# Mutations in a minibinder against a DUF3990 domain-containing protein

The target was a DUF3990 domain-containing protein.

Target sequence: MEKQNLFTEEELAKVTDEAERKHLIECAQDKSKIDMKYMEIMSKYDLWEKGKRSRYFHATTHENAKKIMQDGVIRKGMDGGVYICKQPLEAARFVAIRGHETGTIFEVELEERKIVEAHDHNEAFFGCKAYMYMDDIPTAKIVKMSRYSTEQEDDKE

Starting binder sequence: SVKELMKLFLKVEDEYLDSLPEEEREEENDKISMYREGDKRKVWFPNGVILELDKDGKISIKKQ

Structure prediction before any mutation:
């Protein structure tokens, strides 16, 4: 059988429709294939709140981080999710590219079943893969927070 | 809750930064961090203030 580690064999056996089970396996092997059909199947068989959690990084401006902290949640954007990266410097690069000298990096612990590969990311341009978490991220899932600023040597004096 | 910790974080942060000369505020702000240690979450400030949220949801403030 084709390898994947997102779902257990017991869970897949409970997905009695063969086409639905095959689609879950394909999405588990390639997060870029996750679509609305995947989401419908996950809800139908109550699979959302289970499975492996992993560490990801979300970076944002200092000002927006204050709003997140006040609200208690990192909200989905217009694209339907929250952009995340596998490494902290990758996440910070997205903020820096937009011209912001300061930022906040949230290290978050997230359910892999809710993570899709971002489709509008130019991997060659940014030097990394970007992902999207398909839900709001409550601050309870934040395991570390760091602030940073990029000061150029001798820029100010 | 983590939300309550975060709100206290913002309040203590504002008070800490207001106590500094304006030219130091951005650099000192970068040194403030929050992290999870076991079942607890801690916020560390450069002046030695520590905010802590324990597993029962209780928040404490101490200074080292």
């Amino acid at each position: 059988m084709e390898k994947q580690n997102l779902f257990t064999e017991e869970e897949l056996a409970k997905v009695t429709d063969e086409a639905e089970r095959k689609h879950l396996i394909e999405c588990a092997q390639d997060k870029s294939k996750i679509d609305m059909k995947y989401m419908e199947i996950m809800s139908k068989y109550d699979l959302w709140e289970k499975g492996k959690r992993s560490r990801y990084f979300h970076a944002t401006t200092h000002e927006n981080a204050k709003k997140i902290m006040q609200d208690g949640v990192i909200r989905k954007g217009m694209d339907g999710g929250v952009y995340i990266c596998k490494q902290p410097l990758e996440a910070a690069r997205f903020v820096a590219i937009r011209g912001h000298e300061t930022g906040t990096i949230f290290e978050v612990e997230l359910e892999e079943r809710k993570i899709v590969e971002a489709h509008d990311h130019n991997e060659a341009f940014f030097g990394c893969k970007a992902y999207m978490y398909m839900d709001d991220i409550p601050t309870a899932k934040i395991v570390k927070m760091s602030r940073y600023s990029t000061e150029q040597e001798d820029d100010k004096e | 809750s983590v939300k309550e910790l975060m709100k206290l974080f913002l309040k203590v942060e504002d008070e800490y930064l207001d106590s500094l000369p304006e030219e130091e505020r951005e650099e000192e702000n970068d040194k403030i961090s929050m992290y999870r240690e076991g079942d607890k979450r801690k916020v560390w400030f450069p002046n030695g203030v520590i905010l802590e949220l324990d597993k029962d949801g209780k928040i404490s403030i101490k200074k080292q």

Every structure and binding outcome described here came from computation, not from experiment.

## Trial 1: E to M at position 13

Changing E to M at position 13 was predicted to destabilize the complex severely. E13, in the binder's first helix, had formed a salt bridge with target R147. Methionine is about as long but uncharged, so losing that pairing was the likely cause. The starting sequence remained the best design so far.

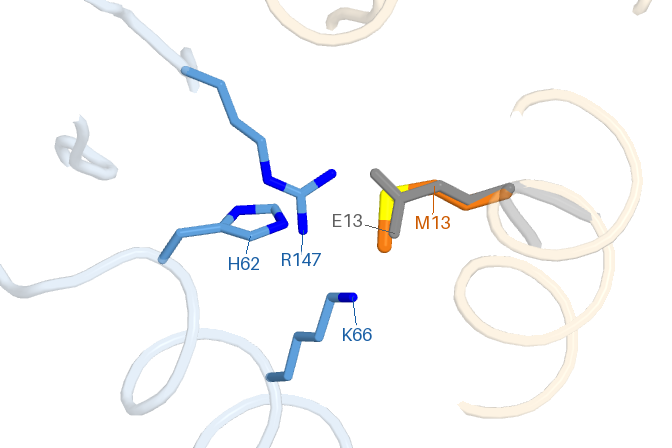
E to M at position 13, overlaid on the earlier pose near target H62, K66 and R147, with the old side chain gray, the new one orange and target residues blue. Here and below, any dashes link polar atoms that lie close in one sampled model; a bond that most other predictions lack is treated as absent in the text.

## Trial 2: V to F at position 2, S to T at position 33

With V to F at position 2 and S to T at position 33, predicted affinity fell sharply. Binder V2 had rested against target T139 and A140, while S33, in the binder's first strand, had only grazed target M145. A phenyl ring may have been too bulky at position 2, but neither mutation was tested alone. Both were dropped.

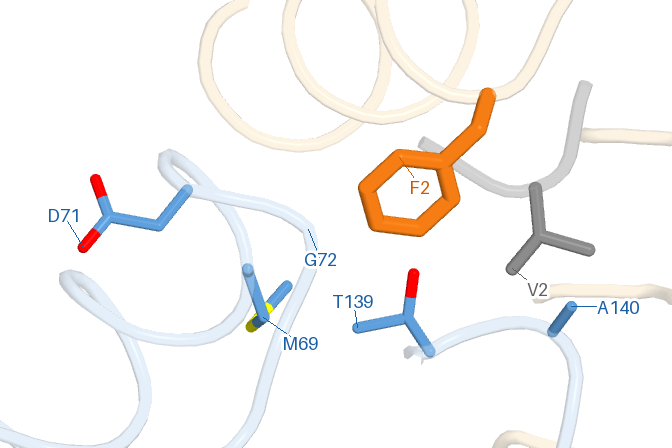
V to F at position 2, overlaid on the earlier pose near target M69, T139 and A140.

## Trial 3: V to Y at position 2, F to M at position 9

The variant combining V to Y at position 2 with F to M at position 9 was predicted to bind far more weakly and was set aside. Again an aromatic ring replaced the compact valine beside target T139 and A140. The first helix also lost the F9 ring that had lain against target M69 and M145. Crowding at one site, poorer packing at the other, or both could have been responsible.

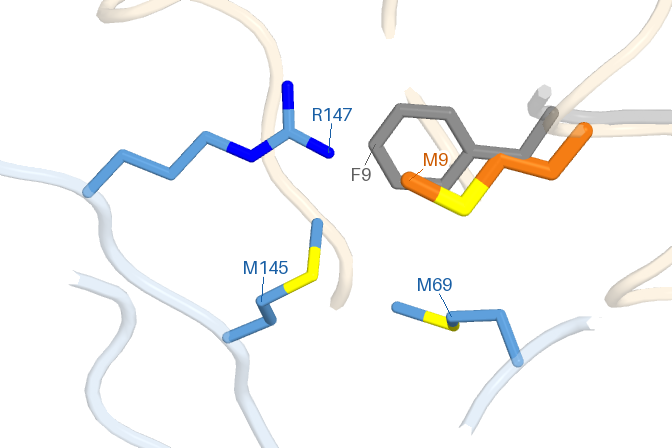
F to M at position 9, with target M69, M145 and R147.

## Trial 4: D to T at position 14, R to S at position 36

Together, D to T at position 14 and R to S at position 36 were predicted to be damaging and were not kept. Binder D14 had only brushed target K66. R36, in the first strand, had done more: it formed a salt bridge with target E109 and met target V143 through both packing and backbone hydrogen bonding. Shortening it to serine seemed the likelier cost, although the pair left that unresolved.

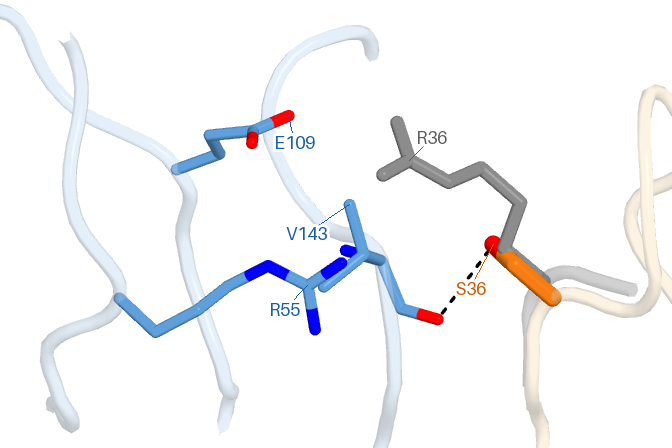
R to S at position 36, with target R55, E109 and V143.

## Trial 5: R to E at position 41

Predicted affinity fell steeply on changing R to E at position 41, so arginine stayed. From the binder's second strand, R41 had hydrogen-bonded to the backbone of target A140 and I142. Glutamate normally cannot donate hydrogen bonds, and its negative charge probably sat poorly beside backbone carbonyls.

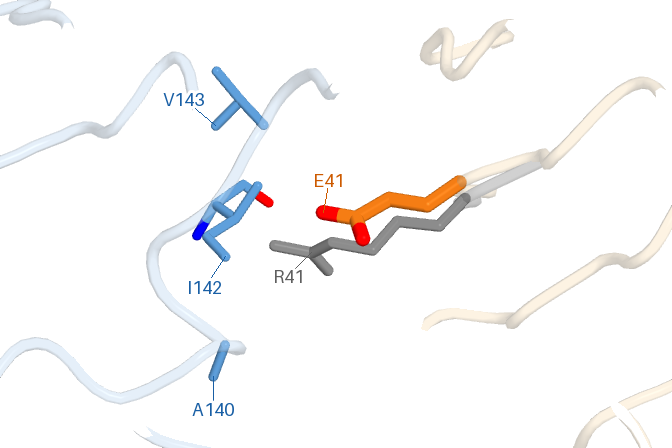
R to E at position 41, overlaid on the earlier pose beside target A140, I142 and V143.

## Trial 6: L to Y at position 10

The mutation L to Y at position 10 was predicted to be highly damaging and was discarded. Binder L10 had nestled against K66, M69 and Q70 on a target helix. Tyrosine is longer, more rigid and polar at its tip, and it may not have fitted between the two helices.

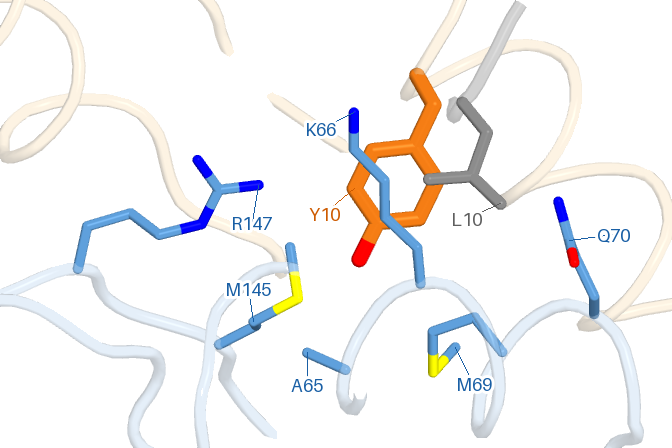
L to Y at position 10, with target residues including K66, M69 and Q70.

## Trial 7: L to W at position 10

With L to W at position 10, the design was predicted to bind far worse, and leucine was retained. Tryptophan offered plenty of nonpolar surface to replace leucine's contacts with target K66, M69 and Q70. Taken with the tyrosine result, this suggested that the site needed a particular size and shape as well as hydrophobicity.

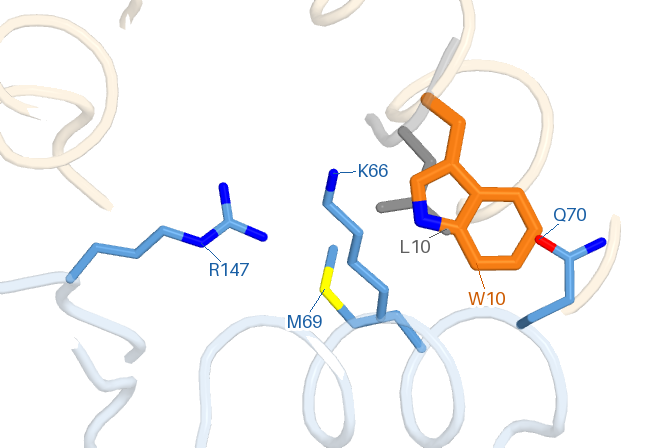
L to W at position 10, overlaid on the earlier pose near target K66, M69, Q70 and R147.

## Trial 8: F to V at position 9, R to W at position 36

Pairing F to V at position 9 with R to W at position 36 was predicted to destabilize the complex greatly. Valine probably could not span target M69 and M145 as phenylalanine had. Tryptophan removed the charge that had paired with target E109 and brought a broad ring to the site beside target V143. Their effects could not be separated, and neither was kept.

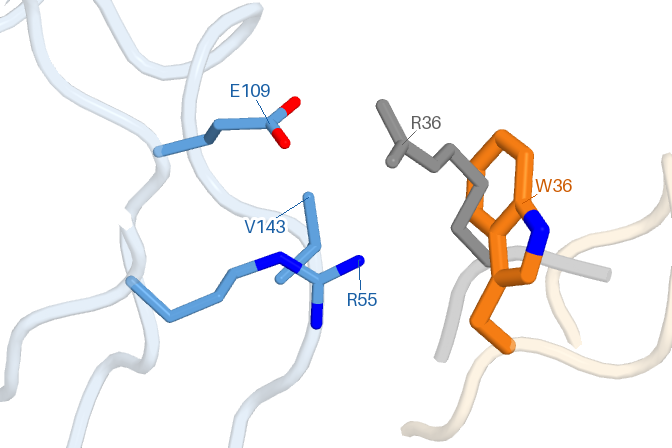
R to W at position 36, with target R55, E109 and V143.

## Trial 9: R to Y at position 41

Changing R to Y at position 41 was predicted to be tolerated, with binding about the same. Tyrosine preserved the hydrogen bonds to the backbone of target A140 and I142, although binder M34 lost its contact with target K144. Set against the glutamate result, this suggested that donating a hydrogen bond mattered more here than carrying a positive charge. The best design so far kept R41.

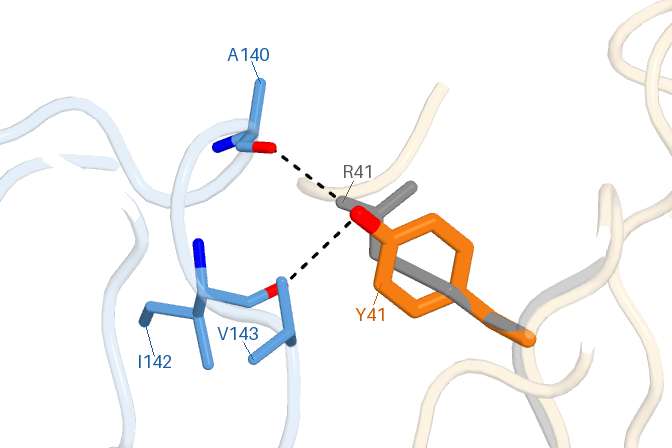
R to Y at position 41, with target A140, I142 and V143.

## Trial 10: S to V at position 33

Predicted affinity rose with S to V at position 33. Serine had scarcely reached target M145, whereas valine settled against target K144. Valine suits strands and can cover the nonpolar part of a lysine, and either property may have helped. This variant became the best design so far.

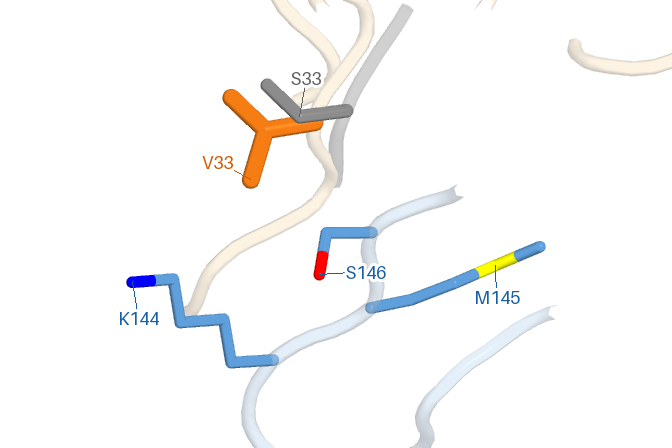
S to V at position 33, with target K144, M145 and S146.

## Trial 11: R to L at position 36, R to V at position 41

Adding R to L at position 36 and R to V at position 41 gave a design predicted to bind much more weakly. Leucine could not replace the salt bridge to target E109, nor could valine's side chain hydrogen-bond to the backbone of target A140 and I142. The result fitted a need for a donor at position 41 without isolating it. Both mutations were dropped.

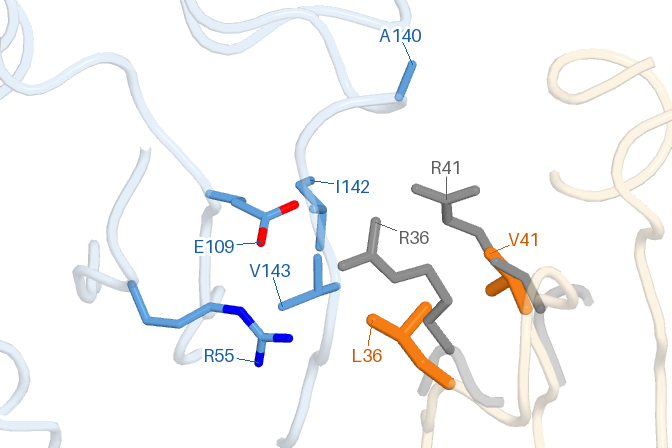
R to L at position 36 and R to V at position 41, overlaid on the earlier pose with target R55, E109, A140, I142 and V143.

## Trial 12: E to L at position 26, R to A at position 41

The combination of E to L at position 26 and R to A at position 41 was predicted to be severely damaging and was not carried forward. In the best design so far, E26 in the second helix hydrogen-bonded to target S149. Leucine could not do so, and alanine could not replace the bonds from R41 to the target backbone. Either loss might have contributed.

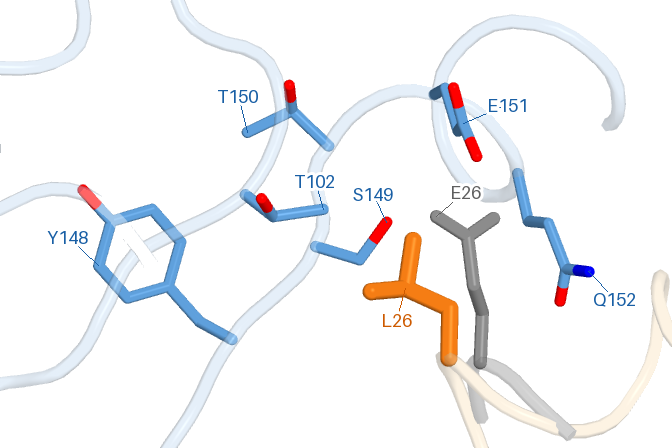
E to L at position 26, overlaid on the earlier pose near target T102, S149 and E151.

## Trial 13: E to I at position 23

On changing E to I at position 23, predicted affinity fell a long way, and glutamate stayed. Binder E23 had made no consistent contact with the target, so the contacts did not explain this result. A beta-branched residue might have unsettled the second helix, but that was only conjecture.

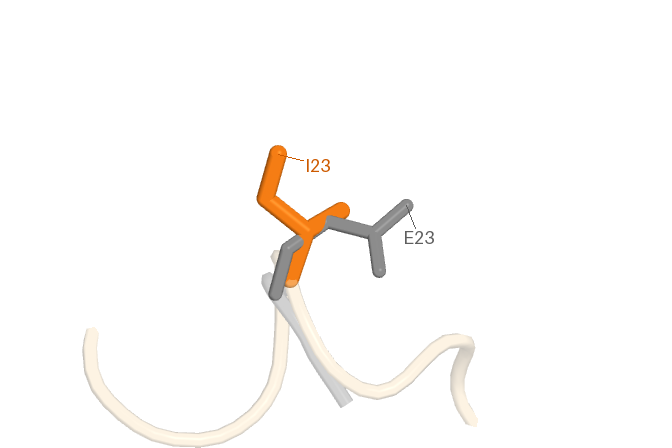
E to I at position 23, overlaid on the earlier pose, with no target residue near enough to draw.

## Trial 14: L to D at position 10

The mutation L to D at position 10 was predicted to destabilize the complex strongly and was rejected. Although target K66 offered a nearby positive charge, a short, charged aspartate presumably could not replace leucine's packing against it and against target M69 and Q70. Leucine had now fared better than both larger and more polar replacements.

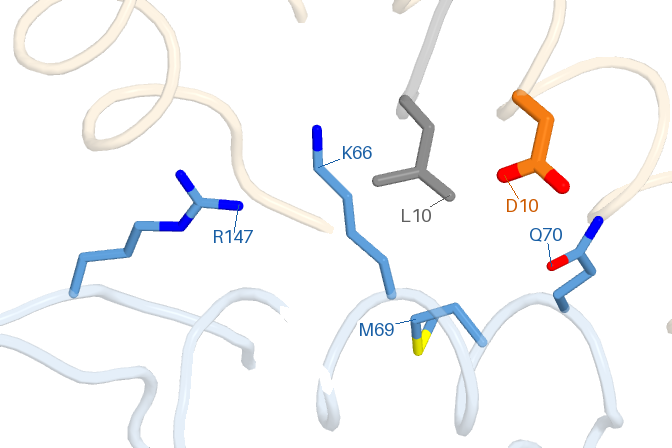
L to D at position 10, with target K66, M69, Q70 and R147.

## Trial 15: R to K at position 36

With R to K at position 36, the design was predicted to bind more tightly. Lysine kept the packing and backbone hydrogen bonding with target V143. The salt bridge to target E109 disappeared, but so did the close approach to the positively charged target R55. Relief of that repulsion may have outweighed the loss, which also made the missing bridge an insufficient explanation for the earlier paired mutations. K36 joined V33 in the best design so far.

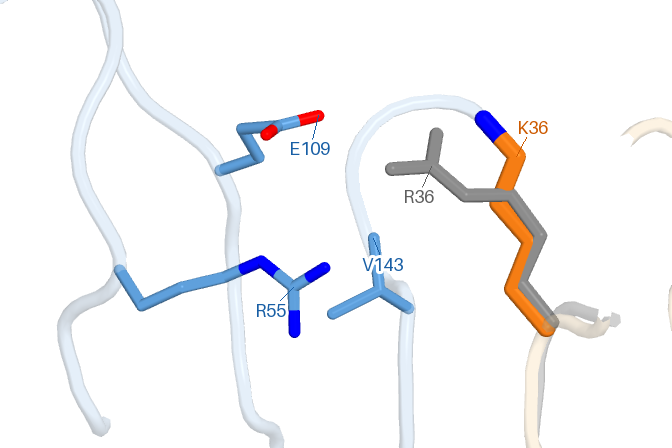
R to K at position 36, with target R55, E109 and V143.

## Trial 16: M to S at position 34

Changing M to S at position 34 was predicted to be very damaging, and the variant was set aside. Binder M34 had lain against target I142, K144 and M145 while its backbone paired with that of M145. Serine could in principle make the same backbone bond, so the loss of nonpolar bulk was the more plausible cause.

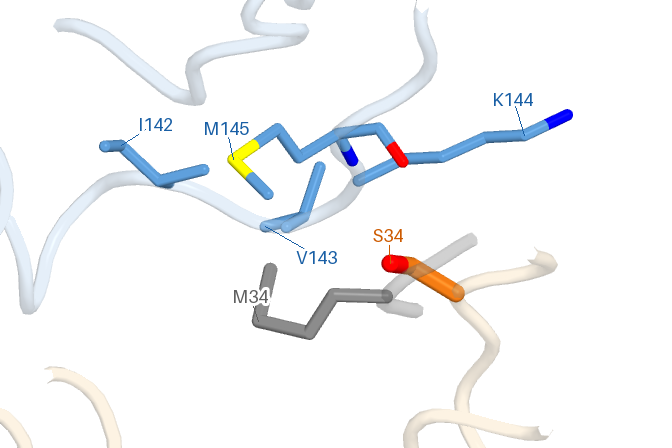
M to S at position 34, overlaid on the earlier pose beside target I142, V143, K144 and M145.

## Trial 17: D to R at position 30

The mutation D to R at position 30 was predicted to stabilize the complex and was carried forward. D30, in the binder's second helix, had touched target Y148 and hydrogen-bonded to target S149. Arginine instead lay along target R147, Y148 and S149. Binder N29 also gained contact with R147, while binder E26 lost its hydrogen bond to S149. Broader packing along this target strand apparently more than repaid the lost hydrogen bonds.

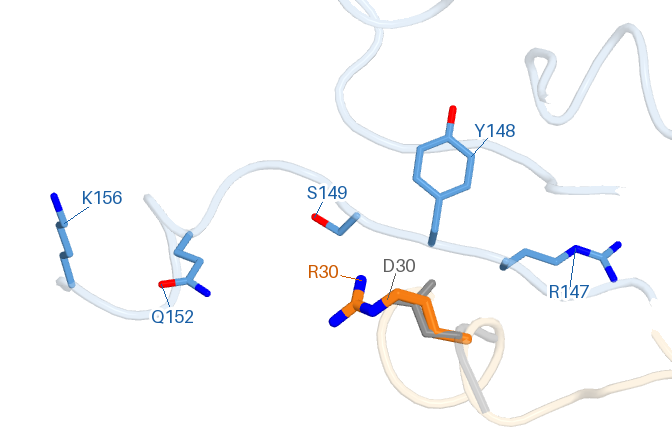
D to R at position 30, with target residues including R147, Y148 and S149.

## Trial 18: N to M at position 29, M to F at position 34

Together, N to M at position 29 and M to F at position 34 were predicted to be advantageous. Binder M29 kept the contact with target R147 and also reached target H62. Binder F34 retained the packing against target I142, K144 and M145, along with the backbone bond to M145. Longer reach at one site or fuller packing at the other could have explained the gain, so neither earned sole credit. Both entered the best design so far.

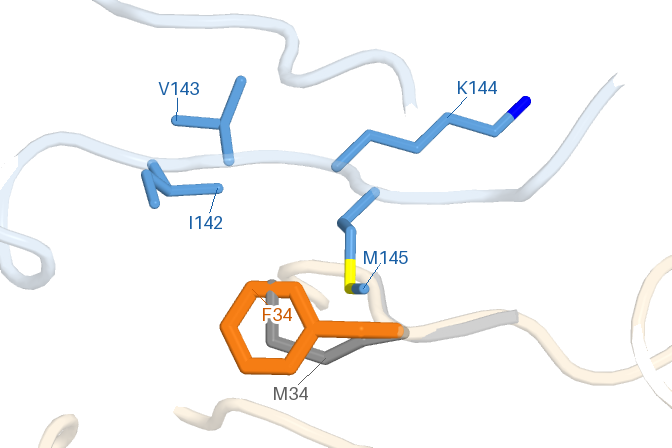
M to F at position 34, with target I142, V143, K144 and M145.

## Trial 19: R to Q at position 30

Predicted affinity was essentially unchanged by R to Q at position 30. Glutamine still lay against target R147 and Y148 but no longer against S149, while binder E26 gained a hydrogen bond to target H62 and contact with target T102. These shifts may have balanced out, and a positive charge seemed unnecessary at position 30. R30 was retained.

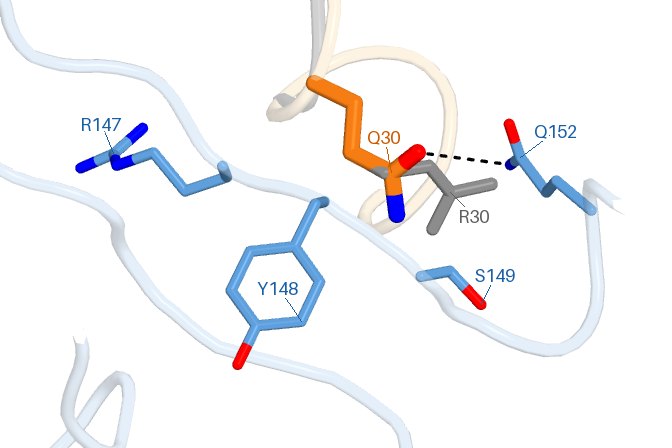
R to Q at position 30, with target R147, Y148, S149 and Q152.

## The final design and what the predictions favored

The best design overall came from trial 18 and was predicted to bind far better than the start, with a confidently modelled interface. It carried N to M at position 29, D to R at position 30, S to V at position 33, M to F at position 34 and R to K at position 36.

Final binder sequence: SVKELMKLFLKVEDEYLDSLPEEEREEEMRKIVFYKEGDKRKVWFPNGVILELDKDGKISIKKQ

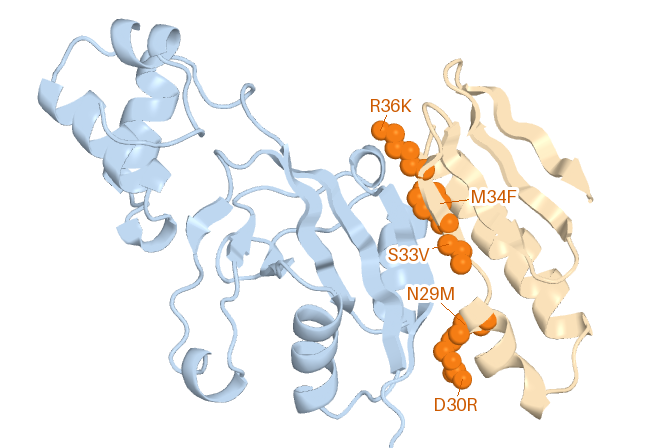
The final complex, with the target pale blue, the binder pale orange and the side chains that differ from the start shown as orange spheres.

On the binder's first helix, the predictions favored closely fitted nonpolar side chains: V2 against target T139 and A140, and M6, F9 and L10 around target M69. They also favored an acidic residue at position 13 to pair with target R147. Large aromatics or aspartate at position 10 were strongly disfavored. So were aromatics at position 2 and smaller residues at position 9, though these were tried only alongside other mutations.

Along the target stretch from I142 to M145, the predictions favored a binder strand that combined backbone pairing with side-chain packing. That meant valine at position 33, a large hydrophobic residue rather than serine at 34, and lysine rather than arginine at 36, near target R55. Binder position 41 appeared to need a long hydrogen-bond donor, arginine or tyrosine, for the backbone of target A140 and I142, and glutamate there was strongly disfavored.

On the second helix, the predictions favored long side chains lying against target R147 and its neighbors: arginine or glutamine at position 30, and methionine at 29, which was tested only with F34. They also favored keeping E23 over isoleucine, even though that residue made no lasting contact with the target.